An isoleucine near the start of a helix juts from one face of phosphoglycerate mutase, the 2,3-diphosphoglycerate-dependent enzyme from Pseudomonadota. That residue, with a nearby tryptophan, several leucines and a rim of glutamates, formed the site for a nanobody. The structures and binding effects described here may be plausible, but all were computed and none was measured.

Target sequence: MELVLIRHGQTRANAEGRYLGSLDLPLDITGLAQMWELAEELANDLPFDRLLCSPLLRARQSAELLGERLGLVPHIMPAFRERYVGCFEGLTQGEAAARYPDLWALNITRRWHLAPPGGEPLGAMAARLGAALESLSQEQQATRILLVAHGVVGRMCRALLEEGFSNFFERQLGNGDRIALTLTPGIMLHSWPVSD

Starting nanobody: QVQLQESGGGLVQAGGSLRLSCAASAALSNIDVMGWYRQAPGKERAAAAAAFRAGYTWAADSVKGRFTISRDNAKNTVYLQMNSLKPEDTAVYYCAAYIKRLNGPLYWGQGTQVTVSS

A model of the two together, with the target as the first chain:
């Protein structure tokens, strides 16, 4: 089966370069425009059997707009929520560096088994996404699934299924970008680092 | 460059209606999305409704069914009809325009105050 992952449309926080994990911001008008354009492109592509989305508002709004054009109803999958970045939520990089200089010096958001206070380590996120991908691989009647999620989710799914983790921090996913991935029954996931 | 001028804000009782207007300095056929943001006291500015050049309209869940966005190409004006108003609709309402081929920031109006008394 094919999994096509979409990063949601732009929010105000994306436009301002702010950390955005569980902070539940809506799409801005640029984000709506991005999703409408993508919907037109996908309507000229091979059909999808299922439309899935993260529970976060920006992903749900993106999925609703795509679903209206494609004739699909979004189903929420909580496991595909974005990384919660704890005390960094809503801050720019400059604000995080100024407010939490010791955490910033540790490069805390790039640690596999640590996180900003209150936040989710990347390894914990990888574990929950791995379980969700394995569960999806067991769905016998789907051939193409459209999934609306987030930047770290998309990079994590690509690393787990295809690329491994050696270049995980080198590639970003823009708002409205898509990744095509292959899910096979009995999938073998790449391992993430066991230590920082 | 696009200039936007809002009008039609004011004070209204809960359950009442208002119509906001946004006059654009450019033809609406050249604007890919026209929309309305609102900013309630202490809240972040958020999109409430949008009208696409292709005819699609969108409304946020909080206003769906109560707010209707429309356009009049002859007058280069976009309207927001707001019905069944609630105190939580109290906000500054901003008109915004998105032009894809410029791939730049949104163009903004100056804002108009809407106050809904209980």
């Amino acid at each position: 089966m094919e999994l096509v992952l979409i990063r949601h449309g732009q929010t105000r926080a994306n436009a301002e370069g702010r950390y955005l994990g569980s902070l539940d911001l809506p799409l801005d008008i640029t984000g709506l425009a991005q999703m409408w354009e993508l919907a037109e492109e996908l309507a000229n592509d091979l059909p999808f059997d299922r439309l899935l989305c993260s529970p976060l508002l920006r992903a749900r709004q993106s999925a609703e707009l795509l679903g209206e054009r494609l004739g699909l109803v979004p189903h929420i999958m909580p496991a595909f929520r974005e990384r919660y970045v704890g005390c960094f939520e809503g801050l720019t990089q400059g604000e995080a560096a100024a407010r939490y200089p010791d955490l910033w010096a540790l490069n805390i958001t790039r640690r596999w088994h640590l996180a900003p206070p209150g936040g989710e380590p990347l390894g914990a996120m990888a574990a929950r996404l791995g379980a969700a991908l394995e569960s999806l691989s067991q769905e016998q009647q789907a051939t193409r699934i459209l999934l609306v999620a987030h930047g770290v989710v998309g990079r994590m799914c690509r690393a787990l299924l295809e690329e491994g983790f050696s270049n995980f921090f080198e590639r970003q996913l823009g708002n409205g970008d898509r990744i095509a991935l292959t899910l096979t029954p009995g999938i073998m996931l790449h391992s993430w680092p066991v230590s920082d | 460059q696009v200039q936007l001028q809002e009008s039609g804000g004011g004070l209204v009782q809960a359950g009442g209606s208002l119509r906001l207007s946004c006059a654009a300095s450019a033809a609406l056929s050249n604007i890919d999305v026209m929309g309305w943001y609102r900013q309630a006291p202490g809240k972040e500015r958020a999109a409430a409704a949008a009208a696409f050049r292709a005819g699609y309209t969108w409304a946020a869940d909080s206003v769906k069914g109560r707010f209707t966005i429309s356009r009049d190409n002859a007058k280069n004006t976009v309207y927001l009809q707001m019905n069944s108003l609630k105190p939580e609709d109290t906000a500054v309402y901003y008109c915004a325009a998105y032009i894809k081929r410029l791939n730049g920031p949104l163009y903004w109006g100056q804002g108009t105050q809407v106050t809904v008394s209980s």

Residues are numbered sequentially along each chain, with no antibody numbering scheme. In the starting model, the binder's V33, Y37 and L106 surrounded target I29, while F52, Y56 and W58 of CDR2 covered the target patch around L32, W36 and L65. Binder E44 and K100 formed salt bridges with target R12 and E37, respectively. Each candidate was compared with its parent, the best design up to that point.

The first candidate carried W58→F/P105→A/L106→V. Binder W58 had rested on target L32 and L106 on target I29, while P105 in CDR3 had no lasting contact. This candidate was expected to be a stronger binder and became the parent.

F58 kept L32 and also reached target Q61 and E64, V106 stayed on I29, and A105 remained clear of the target. Elsewhere in the binder, F52 gained target L65, Y98 gained I29, and K64 formed a salt bridge with target E64, although Y56 lost its hydrogen bond to target E68. The smaller side chains may have let the surfaces settle closer, but no single mutation could be credited.

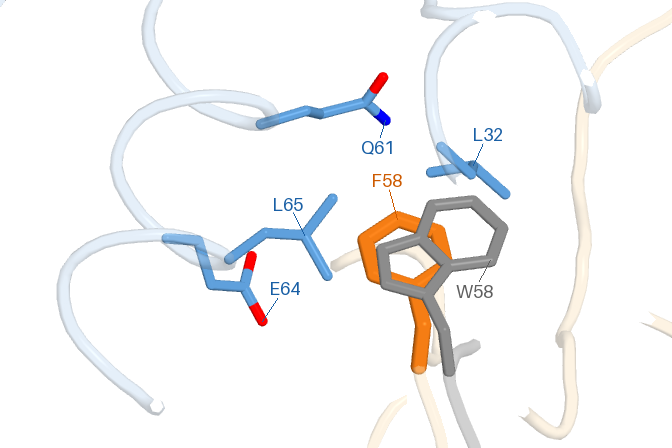
Binder W58→F is shown with the old side chain in gray, the new one in orange, and target L32, Q61, E64 and L65 in blue. Throughout, dashed lines are the polar contacts of just the one model drawn; a bond that most other predictions lack is treated as absent in the text.

Next came Y56→L/A97→E/V106→I. In the parent, Y56 lay across target W36, L65 and E68, while A97 grazed target I29 and V106 pressed against it. The result was expected to be a weaker binder. All three replacements kept the same partners, and binder R53 gained contact with W36, so the contacts did not explain the decline. One possibility was the cost of placing a charged glutamate beside the nonpolar I29.

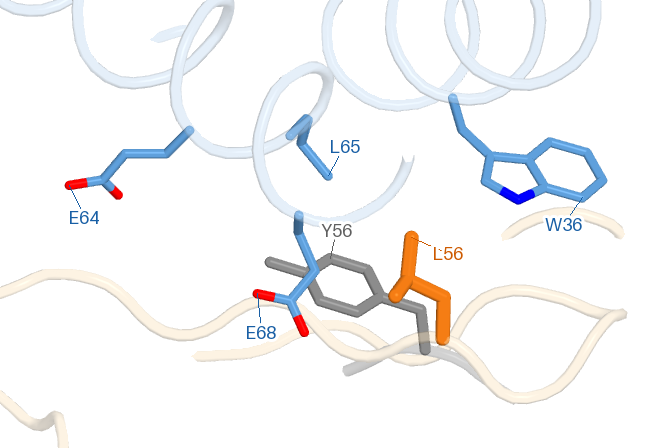
Binder Y56→L is shown with target W36, E64, L65 and E68.

A54→K/F58→W/V106→L restored two starting residues and placed a lysine in CDR2. A54 had skimmed target W36, F58 had met target L32, Q61 and E64, and V106 had touched I29. A much weaker binder was expected. K54 found no steady partner, W58 contacted L32 and L65 but neither Q61 nor E64, and L106 stayed on I29. This fitted a preference for the smaller F58 and V106, though the lysine may have shared the blame.

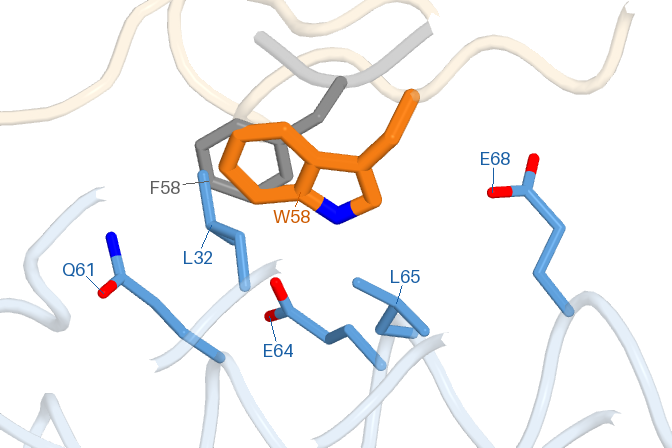
Binder F58→W appears beside target L32, Q61, E64, L65 and E68.

G35→M added a side chain in CDR1, where the glycine had only brushed target I29. This candidate was expected to be a far weaker binder. The methionine contacted target I29 and L32, but binder Y37 no longer rested on target D28. Glycine probably left room that the target needed, so the added contacts may have reflected crowding.

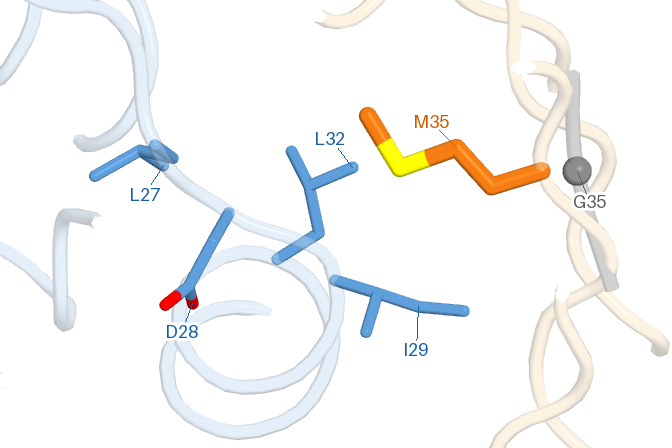
Binder G35→M is drawn with target L27, D28, I29 and L32.

Y56→E replaced the CDR2 ring that spanned target W36, L65 and E68. Predicted binding was about the same, and the parent was kept. The glutamate lay against W36 and hydrogen-bonded to it, but gave up L65 and E68 and sat near the like charge of target E40. These gains and losses may have cancelled out.

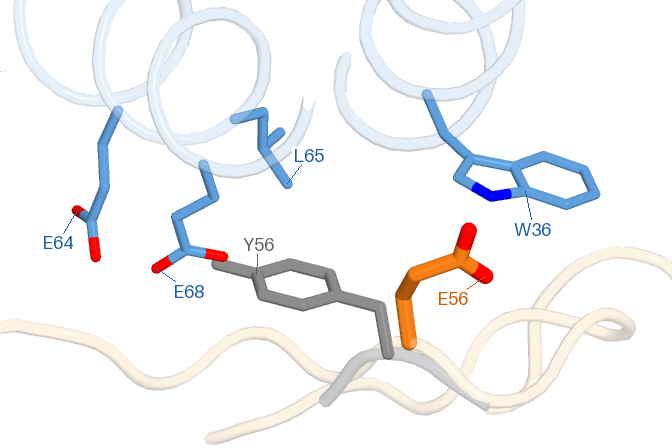
Binder Y56→E is shown near target W36, E64, L65 and E68.

G35→L put a branched side chain on the glycine at the edge of target I29. It was expected to make a much weaker binder. The complex could not be modelled reliably, leaving no new contacts to inspect. Together with the methionine result, this suggested that position 35 had no room for bulk, even of a hydrophobic kind.

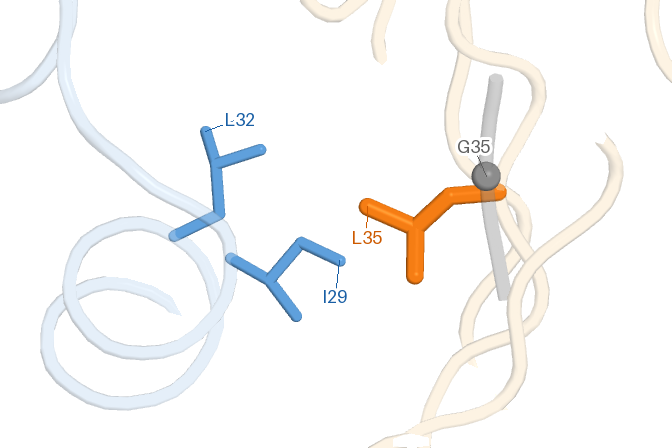
Binder G35→L appears with target I29 and L32.

With Y56→A, the tyrosine lying on target W36, L65 and E68 was cut back to a methyl group. The candidate was expected to be neither a stronger nor a weaker binder, and it was not carried forward. Alanine touched only W36. Since both alanine and glutamate were tolerated, the tyrosine's broad contact apparently brought little net benefit.

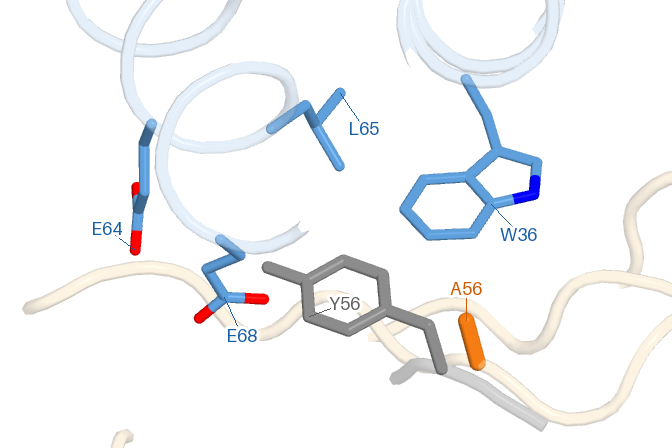
Binder Y56→A is drawn beside target W36, E64, L65 and E68.

F52→Y added a hydroxyl to the CDR2 ring nestled among target L32, W36 and L65. The expectation was a weaker binder. Tyrosine retained those partners and formed a hydrogen bond to the backbone of L32. A hydroxyl must shed water to enter a nonpolar patch, and the new bond probably did not repay that cost.

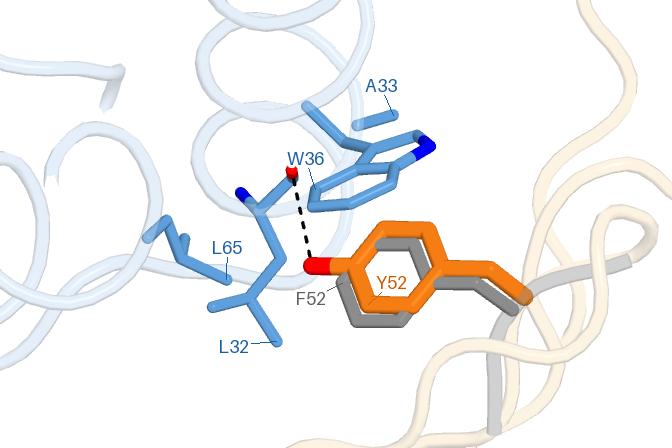
Binder F52→Y is shown among target L32, A33, W36 and L65.

N30→S changed a CDR1 residue that had no regular contact with the target. Expected binding was essentially unchanged, so the parent stayed. Serine made no lasting contact either, as would suit a position outside the interface.

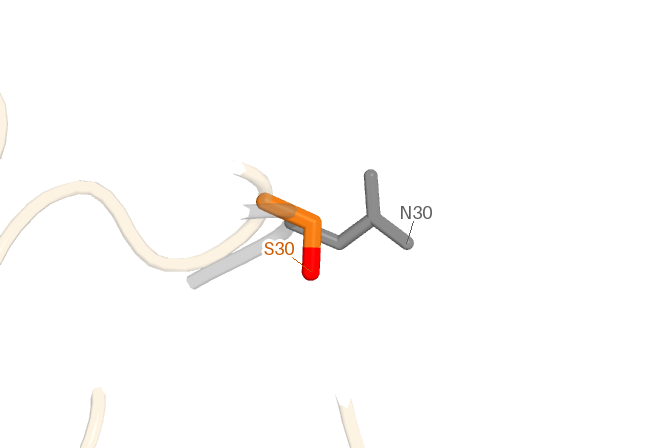
Binder N30→S is shown with no target residue close enough to draw.

V106→H exchanged the CDR3 valine against target I29 for a polar ring. This was expected to be a far weaker binder. Histidine still touched I29, but binder Y56, across the interface, lost target L65 and E68. The larger, more polar side chain likely suited the isoleucine poorly and may have tilted the whole nanobody.

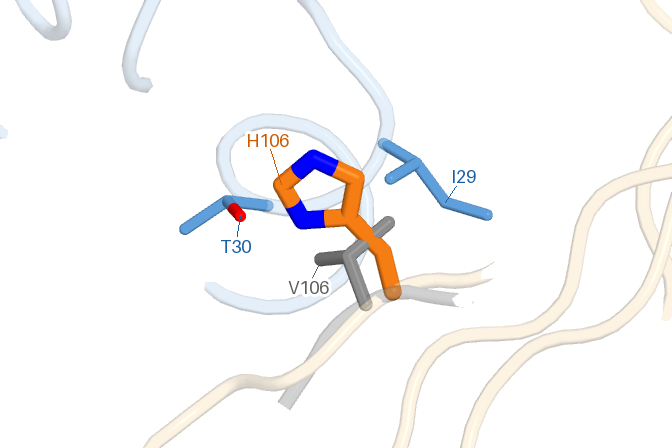
Binder V106→H appears next to target I29 and T30.

F52→L/Y56→Q/Y98→L replaced three aromatic residues. F52 had contacted target L32, W36 and L65, Y56 had covered W36, L65 and E68, and Y98 had lain along target I29, T30 and A33. The combination was expected to be a much weaker binder.

L52 and Q56 each kept only W36, which binder V33 and F58 now also touched, while L98 retained the tyrosine's partners. Because position 56 had tolerated other changes, the loss of F52's reach to L32 and L65 was a plausible cause, though an effect at position 98 could not be excluded.

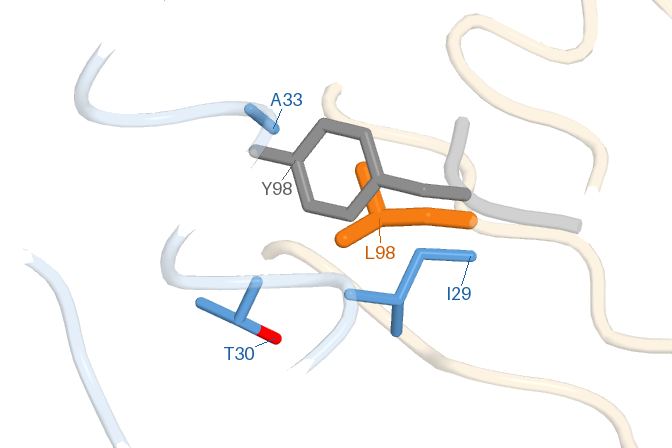
Binder Y98→L is drawn with target I29, T30 and A33.

A59→S altered a CDR2 alanine in glancing contact with target E64. No real change in binding was predicted, and the mutation was set aside. Serine remained just as marginal, presumably too peripheral for its hydroxyl to matter.

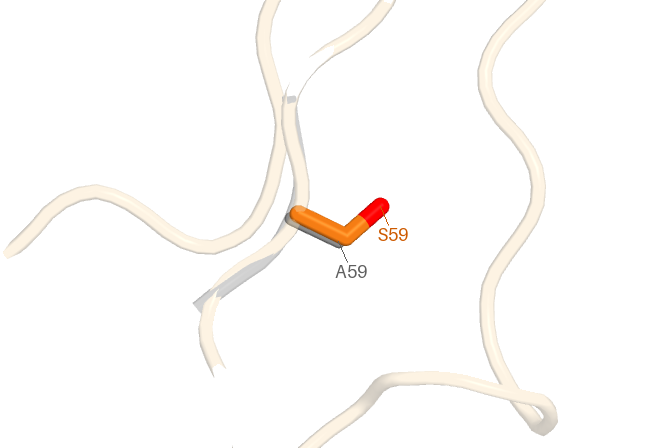
Binder A59→S appears alone, with no target residue near enough to include.

M34→I changed a CDR1 methionine that had no steady partner on the target. The candidate was expected to be a stronger binder, and it became the parent, adding I34 to F58, A105 and V106. Isoleucine had no steady target contact either, so direct contacts did not explain the gain. This position usually points into a nanobody's core, where a β-branched residue might have steadied the neighbouring V33 and G35 beside target I29.

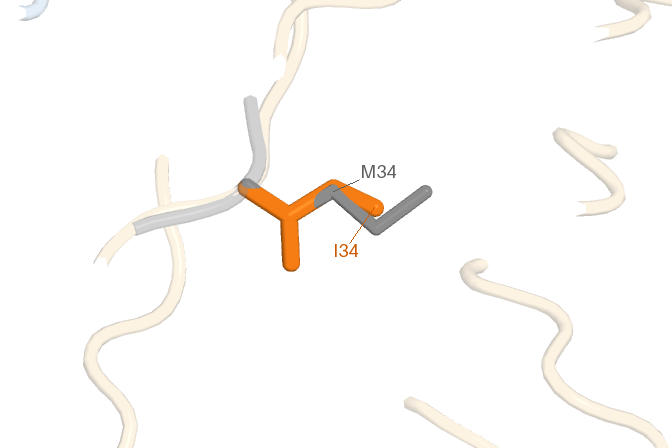
Binder M34→I is shown without target residues, as none lay close enough.

A54→S/F58→V/K100→R was built on this parent, in which A54 rested on target W36, F58 met target L32, Q61 and E64, and K100 paired with target E37. A weaker binder was expected. R100 preserved the salt bridge, but S54 only grazed W36, and V58 lost the ring's partners and merely brushed target L65. Binder E44 also slipped off target L25. The gap left at position 58 seemed the likeliest cause, although that mutation was not tested alone.

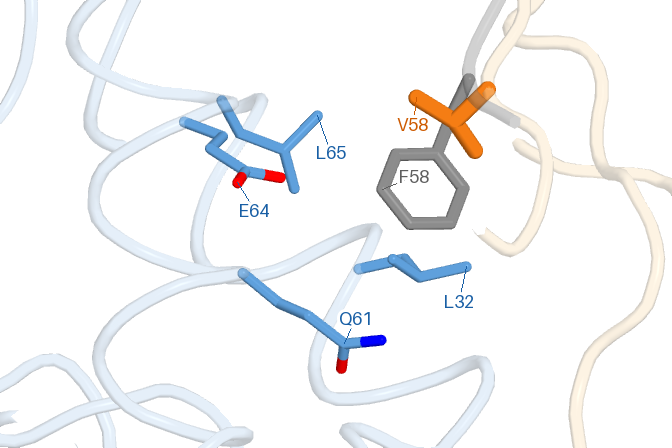
Binder F58→V is shown beside target L32, Q61, E64 and L65.

Y56→I/F58→P/A97→G changed the tyrosine on target W36, L65 and E68, the phenylalanine on target L32, Q61 and E64, and the alanine bordering I29. Together they were expected to give a far weaker binder. I56 kept L65 and E68, P58 reached only L65, and G97 stayed at the fringe of I29. Neither I56 nor binder F52 now lay against W36. Proline and glycine both tend to destabilize β-strands, so a disturbed backbone may have compounded the loss of the rings.

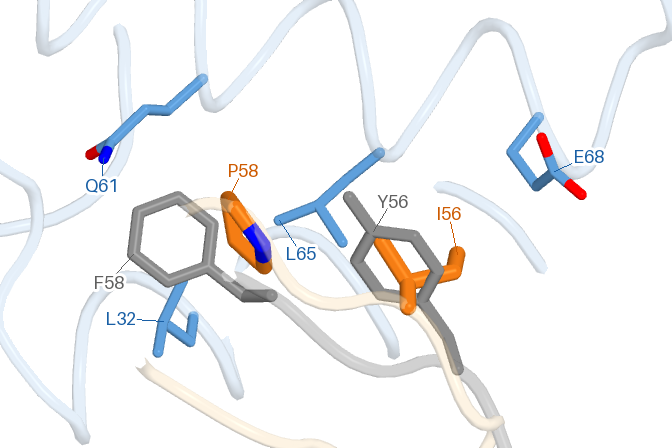
Binder Y56→I/F58→P is shown with target L32, Q61, L65 and E68, the old binder laid onto the new pose.

A54→S was then tested alone, at the alanine resting on target W36. It was expected to bind about as well as the parent, which was retained. Serine kept the contact with W36, suggesting that either small residue fitted. The earlier decline with A54→S/F58→V/K100→R therefore probably depended on one or both of the other mutations.

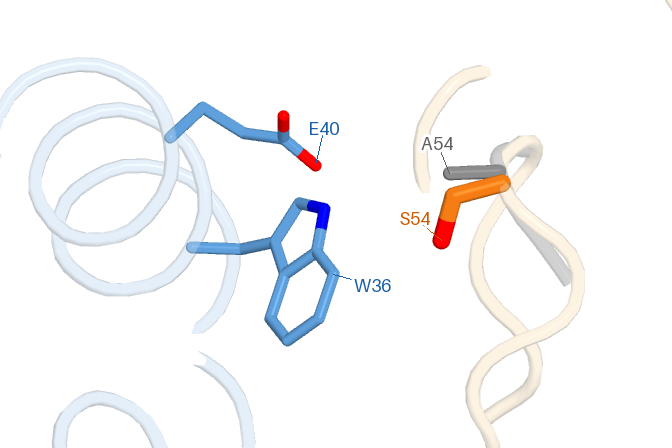
Binder A54→S is drawn near target W36 and E40.

F58→E/A96→D/Y98→H replaced the ring on target L32, Q61 and E64, a CDR3 alanine skimming target I29, and the tyrosine along I29, T30 and A33. This candidate was expected to be a much weaker binder, and no dependable arrangement of the complex emerged. Glutamate might have been repelled by target E64, and aspartate might have buried a charge near I29, but the effects could not be separated.

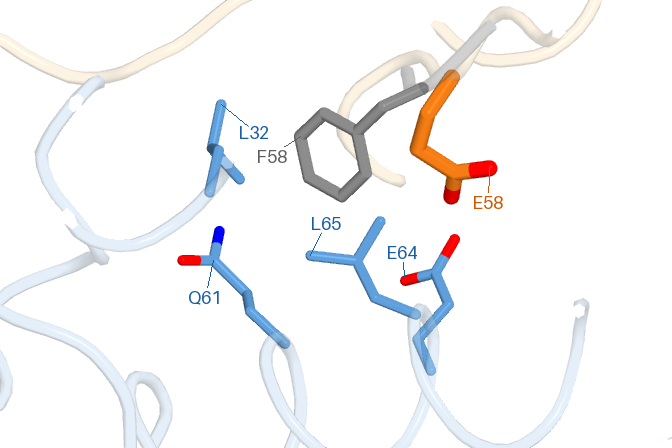
Binder F58→E is shown with target L32, Q61, E64 and L65, the variant laid onto the parent's pose.

The best design overall carried M34→I/W58→F/P105→A/L106→V. It was expected to be a far stronger binder than the starting nanobody, and its interface was modelled with confidence.

Final nanobody: QVQLQESGGGLVQAGGSLRLSCAASAALSNIDVIGWYRQAPGKERAAAAAAFRAGYTFAADSVKGRFTISRDNAKNTVYLQMNSLKPEDTAVYYCAAYIKRLNGAVYWGQGTQVTVSS

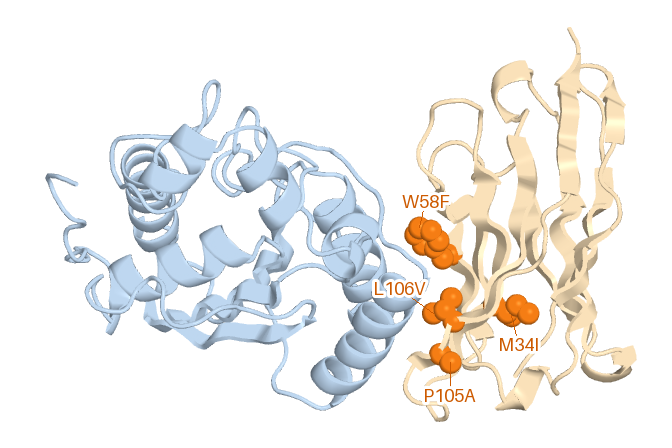
The final complex is shown with the target in pale blue, the binder in pale orange, and side chains that differ from the start as orange spheres.

The predictions favored a binder that cradled target I29 without crowding it. Binder V33, Y37, Y98 and a compact, nonpolar V106 lined that hollow, with G35 leaving space and I34 apparently helping from behind. On the patch around target L32, W36 and L65, they favored phenylalanine at binder positions 52 and 58, though the evidence for 58 came only from combined mutations. Binder Y37 also hydrogen-bonded to the target backbone from L27 to I29, and binder E44, K64 and K100 paired with target R12, E64 and E37, respectively, but the worth of these polar contacts was never isolated.

Binder positions 30, 54 and 59 accepted serine, and 56 accepted alanine or glutamate, with little predicted effect. The predictions disfavored bulk at 35, a hydroxyl on the ring at 52 and histidine at 106, along with combinations that removed the rings at 52 or 58 or put acidic residues at 96 or 97. Overall, they favored a snug, nonpolar fit over simply adding contacts.